# Interface mutations in a nanobody designed against OMP200

The target is OMP200 from Helicobacter.

Target sequence: MQEFNLEDLRTRALSLLLNPELISDSMLSWAYTESLEFCAGRKAPIYALYDFALMRLKRLLKMPFSDEDALIYENARKAIERAPLIEAPAQRFVRTRDFGL

Starting nanobody, numbered sequentially along the chain: EVQLLESGGGEVQPGGSLRLSCAASGFTFSGAGMSWYRQAPGKQREWVSYIFAAGYTIYAESVKGRFTISRDNAKNTLYLQMSSLRAEDTAVYYCAKSRGGFDLDPDDEDDFVWGQGTLVTVKP

The predicted pose of the binder on its target:
């Protein structure tokens, strides 16, 4: 499973956006960091984090934002919001399942 | 009601340092994203730095490496530590609170609540 990270977001943005010279490092960082804040406390699907961040990046760069872009953004937002909360580990004793070795 | 009061501005030599403060009240400070902006004479207001509620920070390219945004949630205070100051850093600096949401536009003044500003002058 790939992790959500800034370099992979940059790679995806370069492959998806028509004018890579418009990609500001500051706005890329904004989209990435905003996605981390938005999903804090949840185990969100990695694809949704990338979709959310890429669509936010398009808006931050003032690029045209189609109805399809809006649908991608909304579906990603919903997937993140529906993701299960990260629970604190409370049952270490449950991890020891000693079955005949 | 949200209130933001900047302080710490003044005159400084090139290469010098200043620390700006923003005293905040009227909202849950620890749950809010906060920003610094600046406006030089005759120019549009320009985003400088943003700090998320969880403490993540981002910077405009023009200040990265020279400015540090921070927050003290116990004191409801936002800070901007400025170093290696240059003449082009001369501006009125504004504290801003994000109105929240996931669709914040740093160029939309209506997405923020603004302080009154504090003047920073870097001597030529």
């Amino acid at each position: 499973m790939q992790e959500f990270n800034l370099e992979d977001l940059r790679t995806r943005a370069l492959s998806l956006l028509l004018n890579p010279e418009l990609i500001s490092d500051s706005m890329l960082s904004w989209a990435y960091t905003e996605s981390l804040e938005f999903c804090a406390g949840r185990k969100a699907p990695i694809y949704a984090l990338y979709d959310f961040a890429l669509m936010r990046l398009k808006r931050l760069l003032k690029m045209p934002f189609s109805d399809e872009d809006a649908l991608i953004y909304e579906n990603a937002r919903k997937a993140i919001e529906r993701a299960p909360l990260i629970e604190a580990p409370a049952q270490r004793f449950v991890r020891t399942r000693d079955f005949g070795l | 009601e949200v209130q933001l009061l900047e302080s710490g501005g003044g005159e400084v030599q090139p290469g010098g340092s200043l620390r700006l403060s923003c005293a905040a009240s009227g909202f849950t400070f620890s749950g809010a994203g906060m920003s610094w902006y600046r406006q030089a004479p005759g120019k549009q207001r320009e985003w400088v730095s943003y700090i998320f509620a969880a403490g993540y920070t981002i910077y405009a390219e023009s200040v990265k490496g020279r400015f540090t945004i921070s927050r003290d949630n116990a004191k409801n205070t936002l800070y901007l530590q400025m170093s290696s100051l240059r003449a082009e850093d001369t501006a009125v600096y504004y504290c801003a609170k994000s109105r929240g949401g996931f669709d914040l536009d740093p160029d939309d003044e209506d997405d923020f609540v603004w302080g009154q500003g504090t003047l920073v002058t870097v001597k030529p």

All structures and effects on binding are computational predictions, not measurements.

## The CDR2 and CDR3 contacts

Step 1 makes the binder mutations Phe52His, Ile58Gly, Leu104Trp and Pro106Gly. Phe52 originally lies against the target's Thr33, Glu34 and Glu37, Ile58 against its Ser29 and Trp30, and Pro106 against its Trp30 and Leu60, while Leu104 makes a backbone hydrogen bond to its Arg56. The result is a large predicted loss, with no reliable binding pose. The two glycines probably remove nonpolar cover from target Trp30.

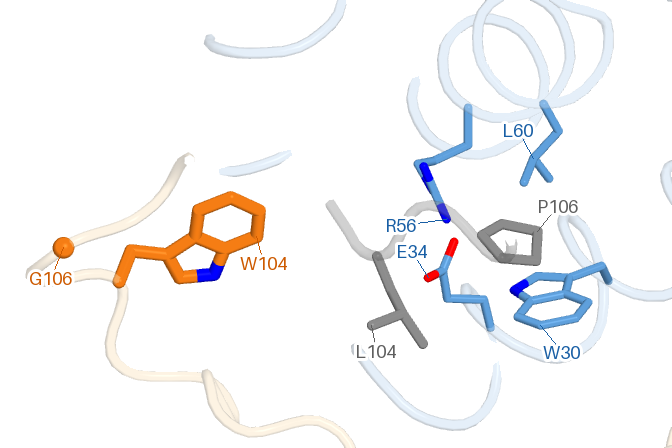
Leu104Trp and Pro106Gly are overlaid on the earlier pose, with old side chains gray, new ones orange, and target Trp30, Glu34, Arg56 and Leu60 blue. Throughout, dashed lines are the polar contacts of just the one model drawn; the text counts only contacts that most of the models share.

Step 2 tests Gly100Arg alone, at a CDR3 position with no stable target contact. Predicted affinity is much lower, and the binder cannot be placed with confidence. No lost contact explains this, although replacing a flexible glycine could alter the loop's shape.

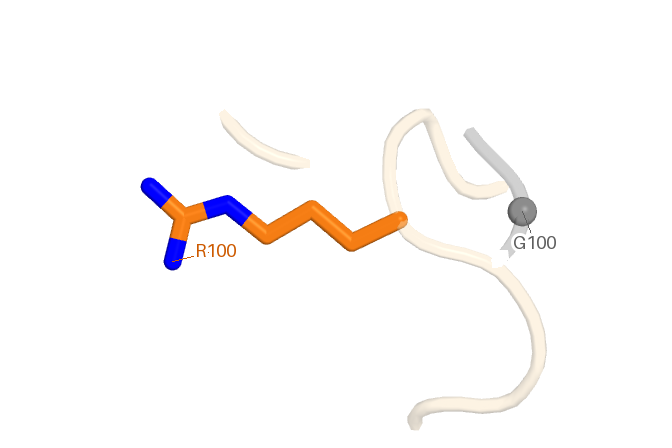
Gly100Arg is overlaid on the earlier pose, with no target residue near enough to draw.

Step 3 combines Tyr50Asp, Ile58Thr, Asp103Tyr and Asp107Gln. Tyr50 and Ile58 both touch target Trp30. Asp103 forms salt bridges with target Arg56 and Arg59 and rests on target Tyr73, while Asp107 pairs with target Lys62. The modelled interaction gets much weaker and has no dependable geometry. Removing two complementary charges and putting polar groups beside the tryptophan could both contribute.

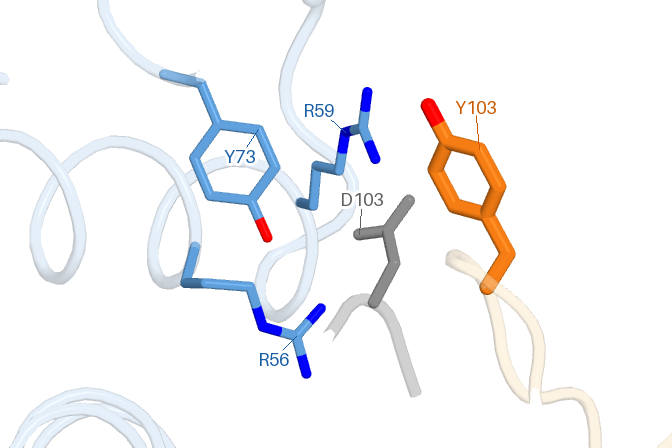
Asp103Tyr is superimposed on the earlier pose beside target Arg56, Arg59 and Tyr73.

Step 4 introduces Tyr50Phe, Asp103Ser and Pro106Leu, changing two neighbours of target Trp30 and the aspartate that pairs with the target arginines. The set is predicted to be strongly deleterious, and the pose is uncertain. Serine cannot form salt bridges, and leucine may loosen a loop that proline constrains.

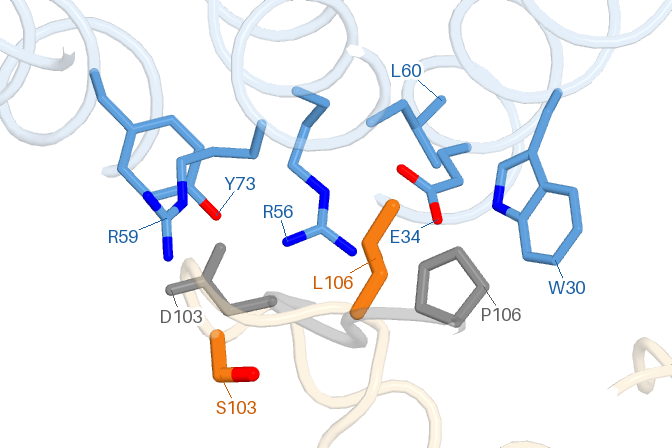
Asp103Ser and Pro106Leu appear with target Trp30, Arg56, Arg59, Leu60 and Tyr73.

Step 5 makes Phe52Tyr, Asp103Glu, Asp105Glu and Asp107Leu. Phe52 lies on the target helix bearing Thr33, Asp103 meets the target arginines, and Asp105 and Asp107 both pair with target Lys62. A large predicted loss follows, without a credible pose. Glutamate preserves charge but changes reach, which may matter, as may the charge removed at 107 or the hydroxyl added at 52.

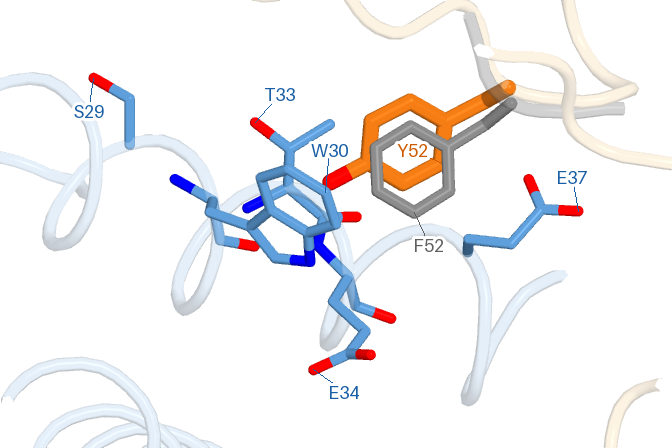
Phe52Tyr is overlaid on the earlier pose near target Trp30, Thr33, Glu34 and Glu37.

## The interface edge at CDR1 and CDR3

Step 6 replaces three glycines that lack stable target contacts, through Gly31Asn, Gly100Arg and Gly101Gln. Predicted affinity is much higher, and this variant becomes the running best. Of the new residues, only Gln101 grazes the target, at Glu34 and Glu37. Binder Asp103 gains a backbone hydrogen bond to target Glu34, though their negative charges come close, and Phe102 loses one to target Arg56. The benefit may come from a reshaped CDR3. Gly100Arg alone is predicted to be deleterious, so its effect apparently depends on, or is outweighed by, the accompanying mutations.

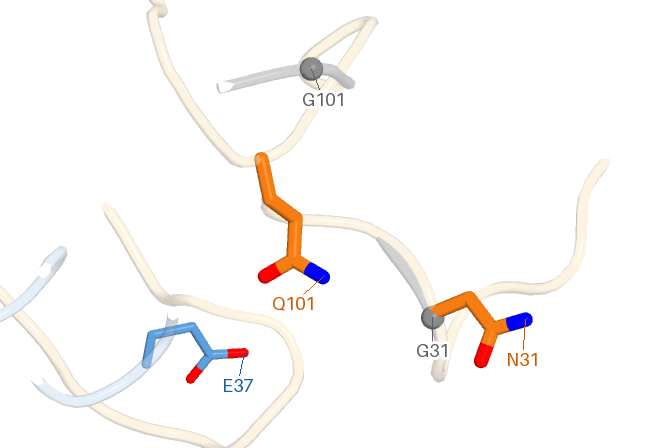
Gly101Gln and Gly31Asn are shown with target Glu37, with the old binder overlaid on the new pose.

Step 7 applies Ile58Leu, Tyr59Asn, Gln101Asp and Phe102His. Ile58 contacts target Ser29, Trp30 and Thr33, and Tyr59 brushes target Ser26. Gln101 and Phe102 meet target Glu34 and Glu37, with Phe102 also against target Phe38. The modelled interaction becomes far weaker, and no trustworthy pose emerges. Aspartate may be repelled by the two glutamates, and histidine is a less hydrophobic partner for the target's phenylalanine.

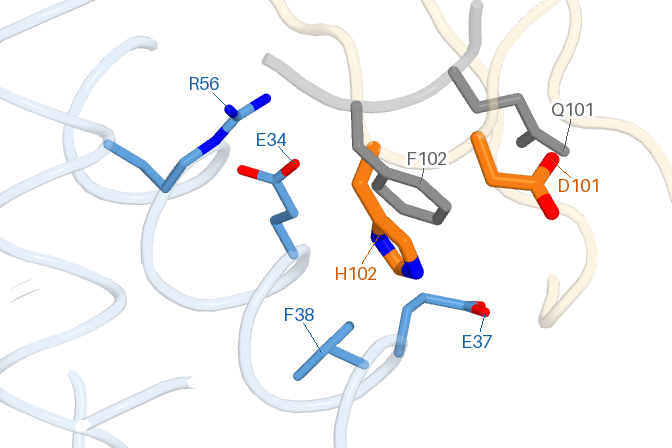
Phe102His and Gln101Asp appear with target Glu34, Glu37, Phe38 and Arg56.

## The surface around target Trp30

Step 8 comprises Asn31Leu, Ala54Glu, Ile58Asn and Leu104Ala. Asn31 has no steady partner, Ala54 makes a backbone hydrogen bond to target Glu37, and Ile58 and Leu104 both touch target Trp30. The predicted loss is large, leaving the binder's placement unresolved. Likely causes are an acid facing the target glutamate and reduced hydrophobic contact with the tryptophan.

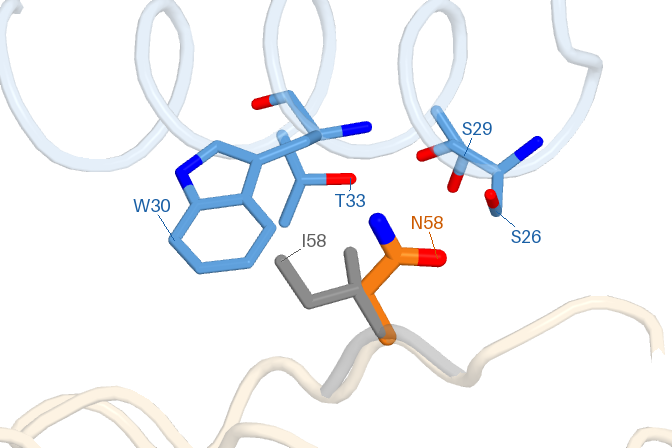
Ile58Asn is superimposed on the earlier pose among target Ser26, Ser29, Trp30 and Thr33.

Step 9 makes Tyr50Met, Ala53His, Ile58Leu and Leu104Tyr. Ala53 only skims target Glu37, while the other three contact target Trp30. Predicted affinity is far lower. All three replacements still reach the tryptophan, and His53 adds a hydrogen bond to target Glu37. However, Leu58 misses target Thr33, Phe102 leaves target Glu34 and Glu37, and binder Glu61 loses its hydrogen bond to target Ser26. These scattered losses may outweigh the new bond.

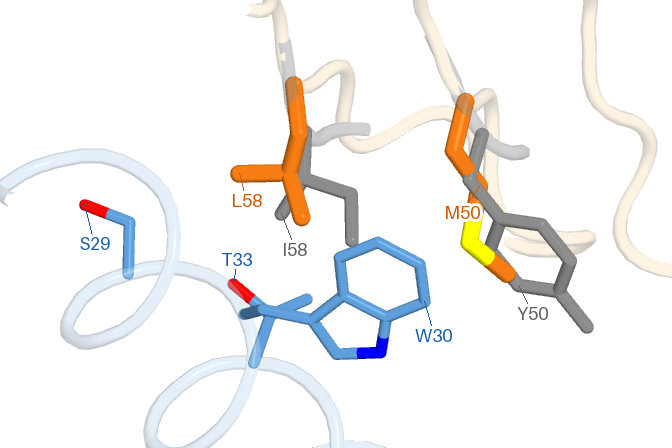
Ile58Leu and Tyr50Met are shown against target Ser29, Trp30 and Thr33.

Step 10 combines Ile58Leu, Gln101His and Pro106Ile. Ile58 and Pro106 rest on target Trp30, and Gln101 lightly touches target Glu34 and Glu37. The combination is predicted to be highly deleterious and yields no reliable pose. Positions 58 and 106 remain nonpolar, so shape or loop rigidity may matter, although the histidine could also be responsible.

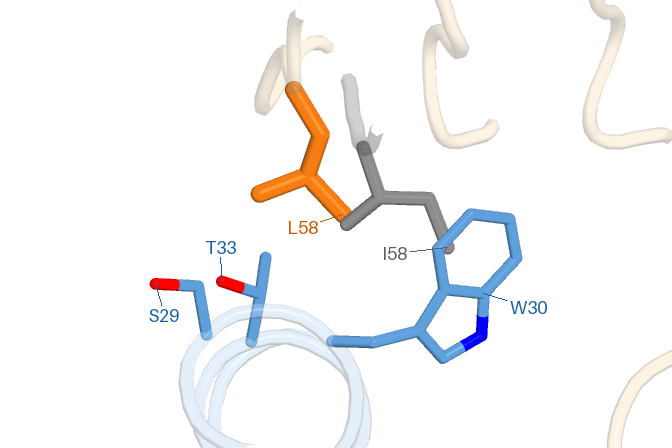
Ile58Leu is shown beside target Ser29, Trp30 and Thr33.

Step 11 introduces Phe52Tyr, Ala54Ser and Pro106Arg. Phe52 and Ala54 both meet target Glu37, and Pro106 sits against target Trp30 and Leu60. The modelled interaction weakens sharply, and its geometry is uncertain. A long, charged arginine seems ill suited to the proline's hydrophobic site.

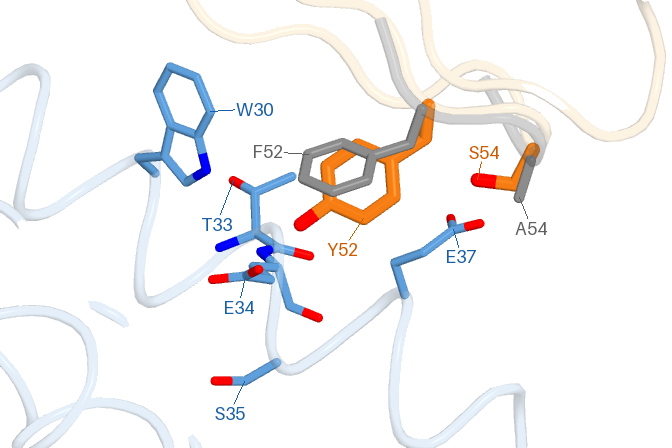
Phe52Tyr and Ala54Ser are overlaid on the earlier pose near target Thr33, Glu34 and Glu37.

Step 12 tests Tyr50Leu, Phe52Asn and Asp103Asn. Tyr50 touches target Trp30, Phe52 covers target Thr33, Glu34 and Glu37, and Asp103 hydrogen bonds to target Glu34 and Tyr73. The outcome is a large predicted loss with no dependable pose. Removing the broad ring at 52 is a plausible cause, though this step does not isolate it.

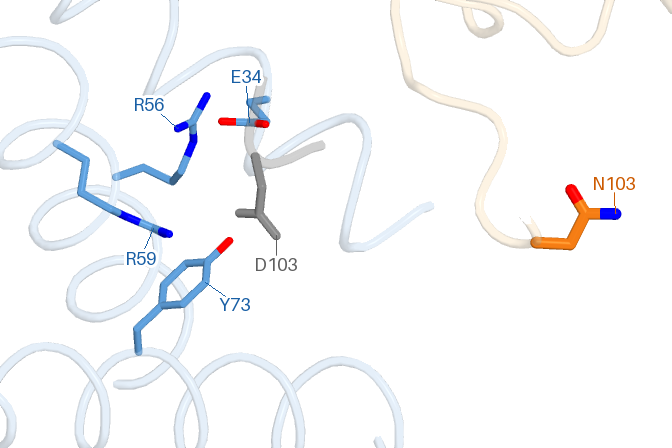
Asp103Asn is superimposed on the earlier pose with target Glu34, Arg56, Arg59 and Tyr73.

Step 13 makes only Tyr50Arg, replacing a ring that lies against target Trp30. This gives a predicted gain and is carried forward. Arg50 keeps that contact, and Ala53 gains a backbone hydrogen bond to target Glu37. Phe102 and Asp103 lose their contacts with target Glu34, which also separates the like charges. Arginine's flat, cationic end can interact favorably with a tryptophan ring, a possible source of the benefit.

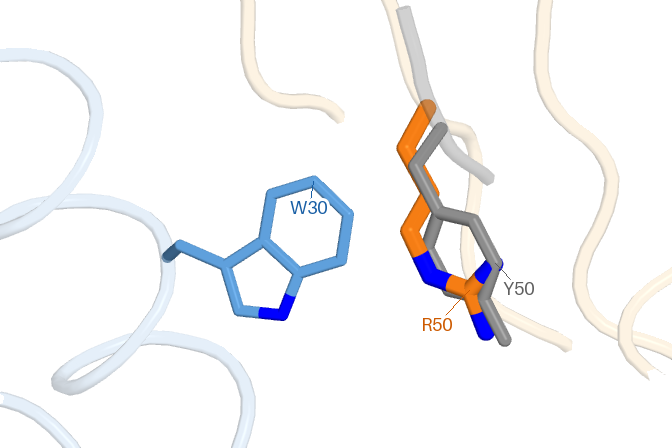
Tyr50Arg is shown next to target Trp30.

## CDR2 and target Glu37

Step 14 applies Phe52Leu, Ala53Leu, Tyr56Arg and Pro106Phe. The first three positions all contact target Glu37, Tyr56 also touches target Thr33 and Leu36, and Pro106 meets target Trp30 and Leu60. Predicted affinity drops steeply, and the complex cannot be modelled confidently. Losing the ring at 52 or adding bulk at 53 and 106 may spoil the fit.

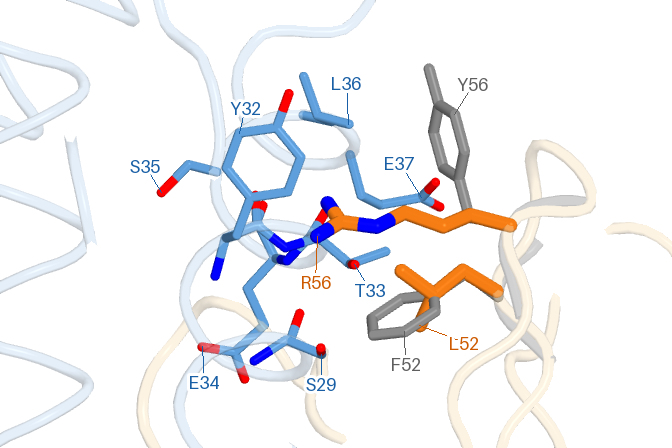
Tyr56Arg and Phe52Leu are overlaid on the earlier pose along target Thr33, Glu34, Leu36 and Glu37.

Step 15 isolates Phe52Asn, at the ring spanning target Thr33, Glu34 and Glu37. It is predicted to be strongly deleterious, with no credible pose. A small amide probably cannot replace phenylalanine's broad contact with the helix, which could also account for step 12.

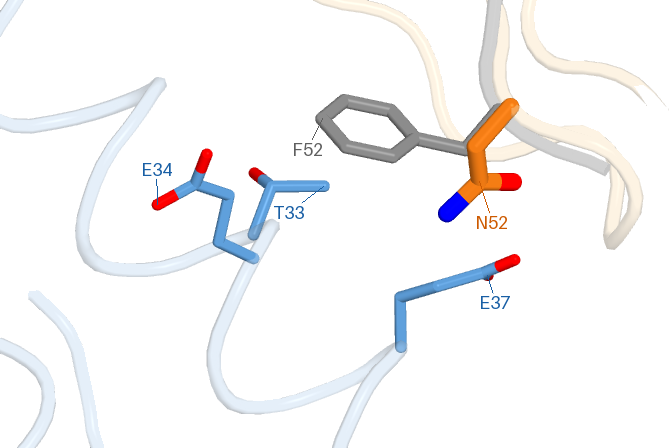
Phe52Asn is superimposed on the earlier pose beside target Thr33, Glu34 and Glu37.

Step 16 combines Ala53Pro, Ala54Leu, Tyr56Ser and Leu104Val. Both alanines form backbone hydrogen bonds to target Glu37, Tyr56 lies over target Thr33, Leu36 and Glu37, and Leu104 has a backbone bond to target Arg56. The modelled interaction gets stronger, and all four mutations enter the running best. Pro53 gives up its bond, but Leu54, Gly55 and Ser56 each make backbone hydrogen bonds to target Glu37, and the serine hydroxyl adds another. Val104 keeps the bond to target Arg56. Phe102 and Asp103 regain target Glu34, while Asp103 loses a salt bridge to target Arg77. The cluster of donors around the Glu37 carboxylate is a likely explanation, although no single mutation can be credited.

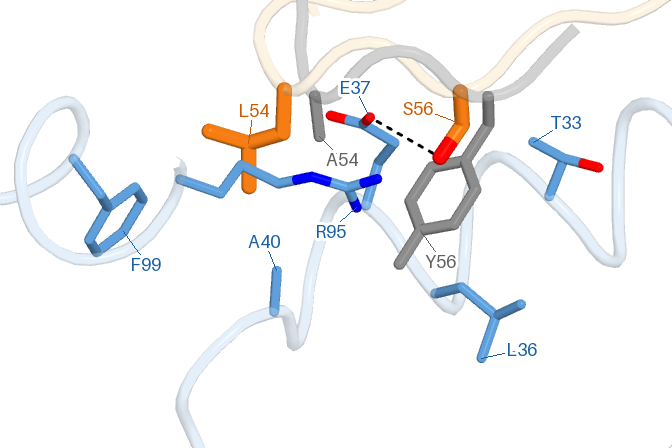
Tyr56Ser and Ala54Leu appear with target Thr33, Leu36, Glu37 and Ala40.

## Target Tyr73 and the Trp30 helix

Step 17 tests Asp103Asn alone. Asp103 contacts and hydrogen bonds to target Tyr73, and makes a backbone bond to the similarly charged target Glu34. The mutation is predicted to be neutral and is not kept. Asn103 retains only the backbone bond, so relief of charge repulsion may offset the lost tyrosine contacts.

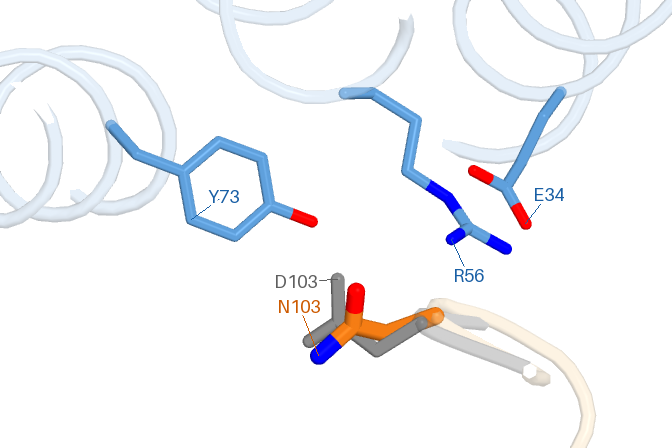
Asp103Asn is shown with target Glu34, Arg56 and Tyr73.

Step 18 makes Arg50Thr, Gly55Gln, Thr57Ile and Ile58Leu. Arg50 and Ile58 lie against target Trp30, Gly55 bonds to target Glu37, and Thr57 grazes target Thr33. A large predicted loss results. Thr50 and Leu58 still touch the tryptophan, but Gln55 loses the backbone bond and Ile57 has no stable partner. Binder Trp47 and Asp107 also lose packing against target Met27 and Lys62, respectively. Disturbing the donor cluster and removing the cation beside the tryptophan may both contribute.

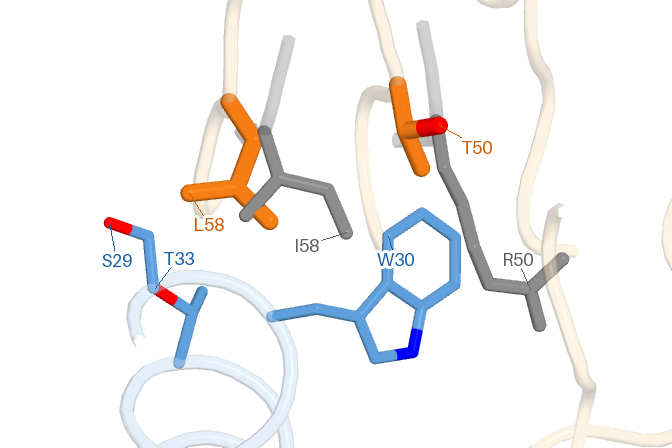
Ile58Leu and Arg50Thr appear against target Ser29, Trp30 and Thr33.

## The whole interface

The best design overall comes from step 16 and shows a large predicted gain over the start, with a confidently modelled interface. It carries Gly31Asn, Tyr50Arg, Ala53Pro, Ala54Leu, Tyr56Ser, Gly100Arg, Gly101Gln and Leu104Val.

Final sequence: EVQLLESGGGEVQPGGSLRLSCAASGFTFSNAGMSWYRQAPGKQREWVSRIFPLGSTIYAESVKGRFTISRDNAKNTLYLQMSSLRAEDTAVYYCAKSRRQFDVDPDDEDDFVWGQGTLVTVKP

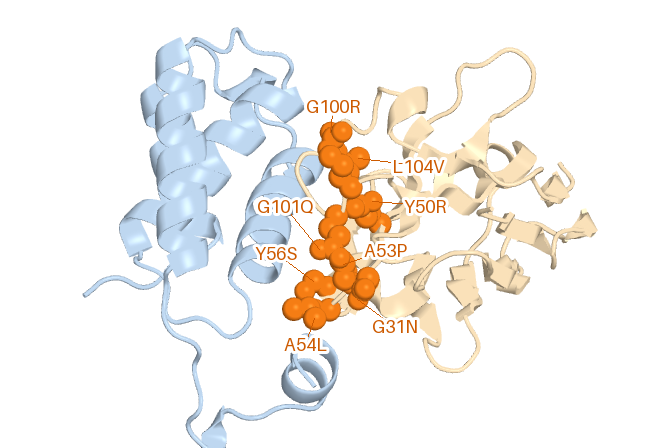
The final complex shows the target in pale blue and the binder in pale orange, with side chains that differ from the start as orange spheres.

The predictions favor a binder that surrounds target Trp30 with Trp47, Arg50, Ile58 and Pro106, with arginine preferred to tyrosine at 50. Further along the same target helix, they favor phenylalanine at binder position 52 and hydrogen bond donors from Leu54, Gly55 and Ser56 around target Glu37. In CDR3, the preferred design has Arg100 and Gln101 together, an aromatic Phe102 against target Phe38, and aspartates at 105 and 107 facing target Lys62. The charge at 103 appears dispensable in this design.

The clearest changes to avoid are Phe52Asn and Gly100Arg on its own. Every variant that replaces Ile58 or Pro106 also shows a large predicted loss, even with nonpolar substitutes, although these positions are only ever changed alongside others.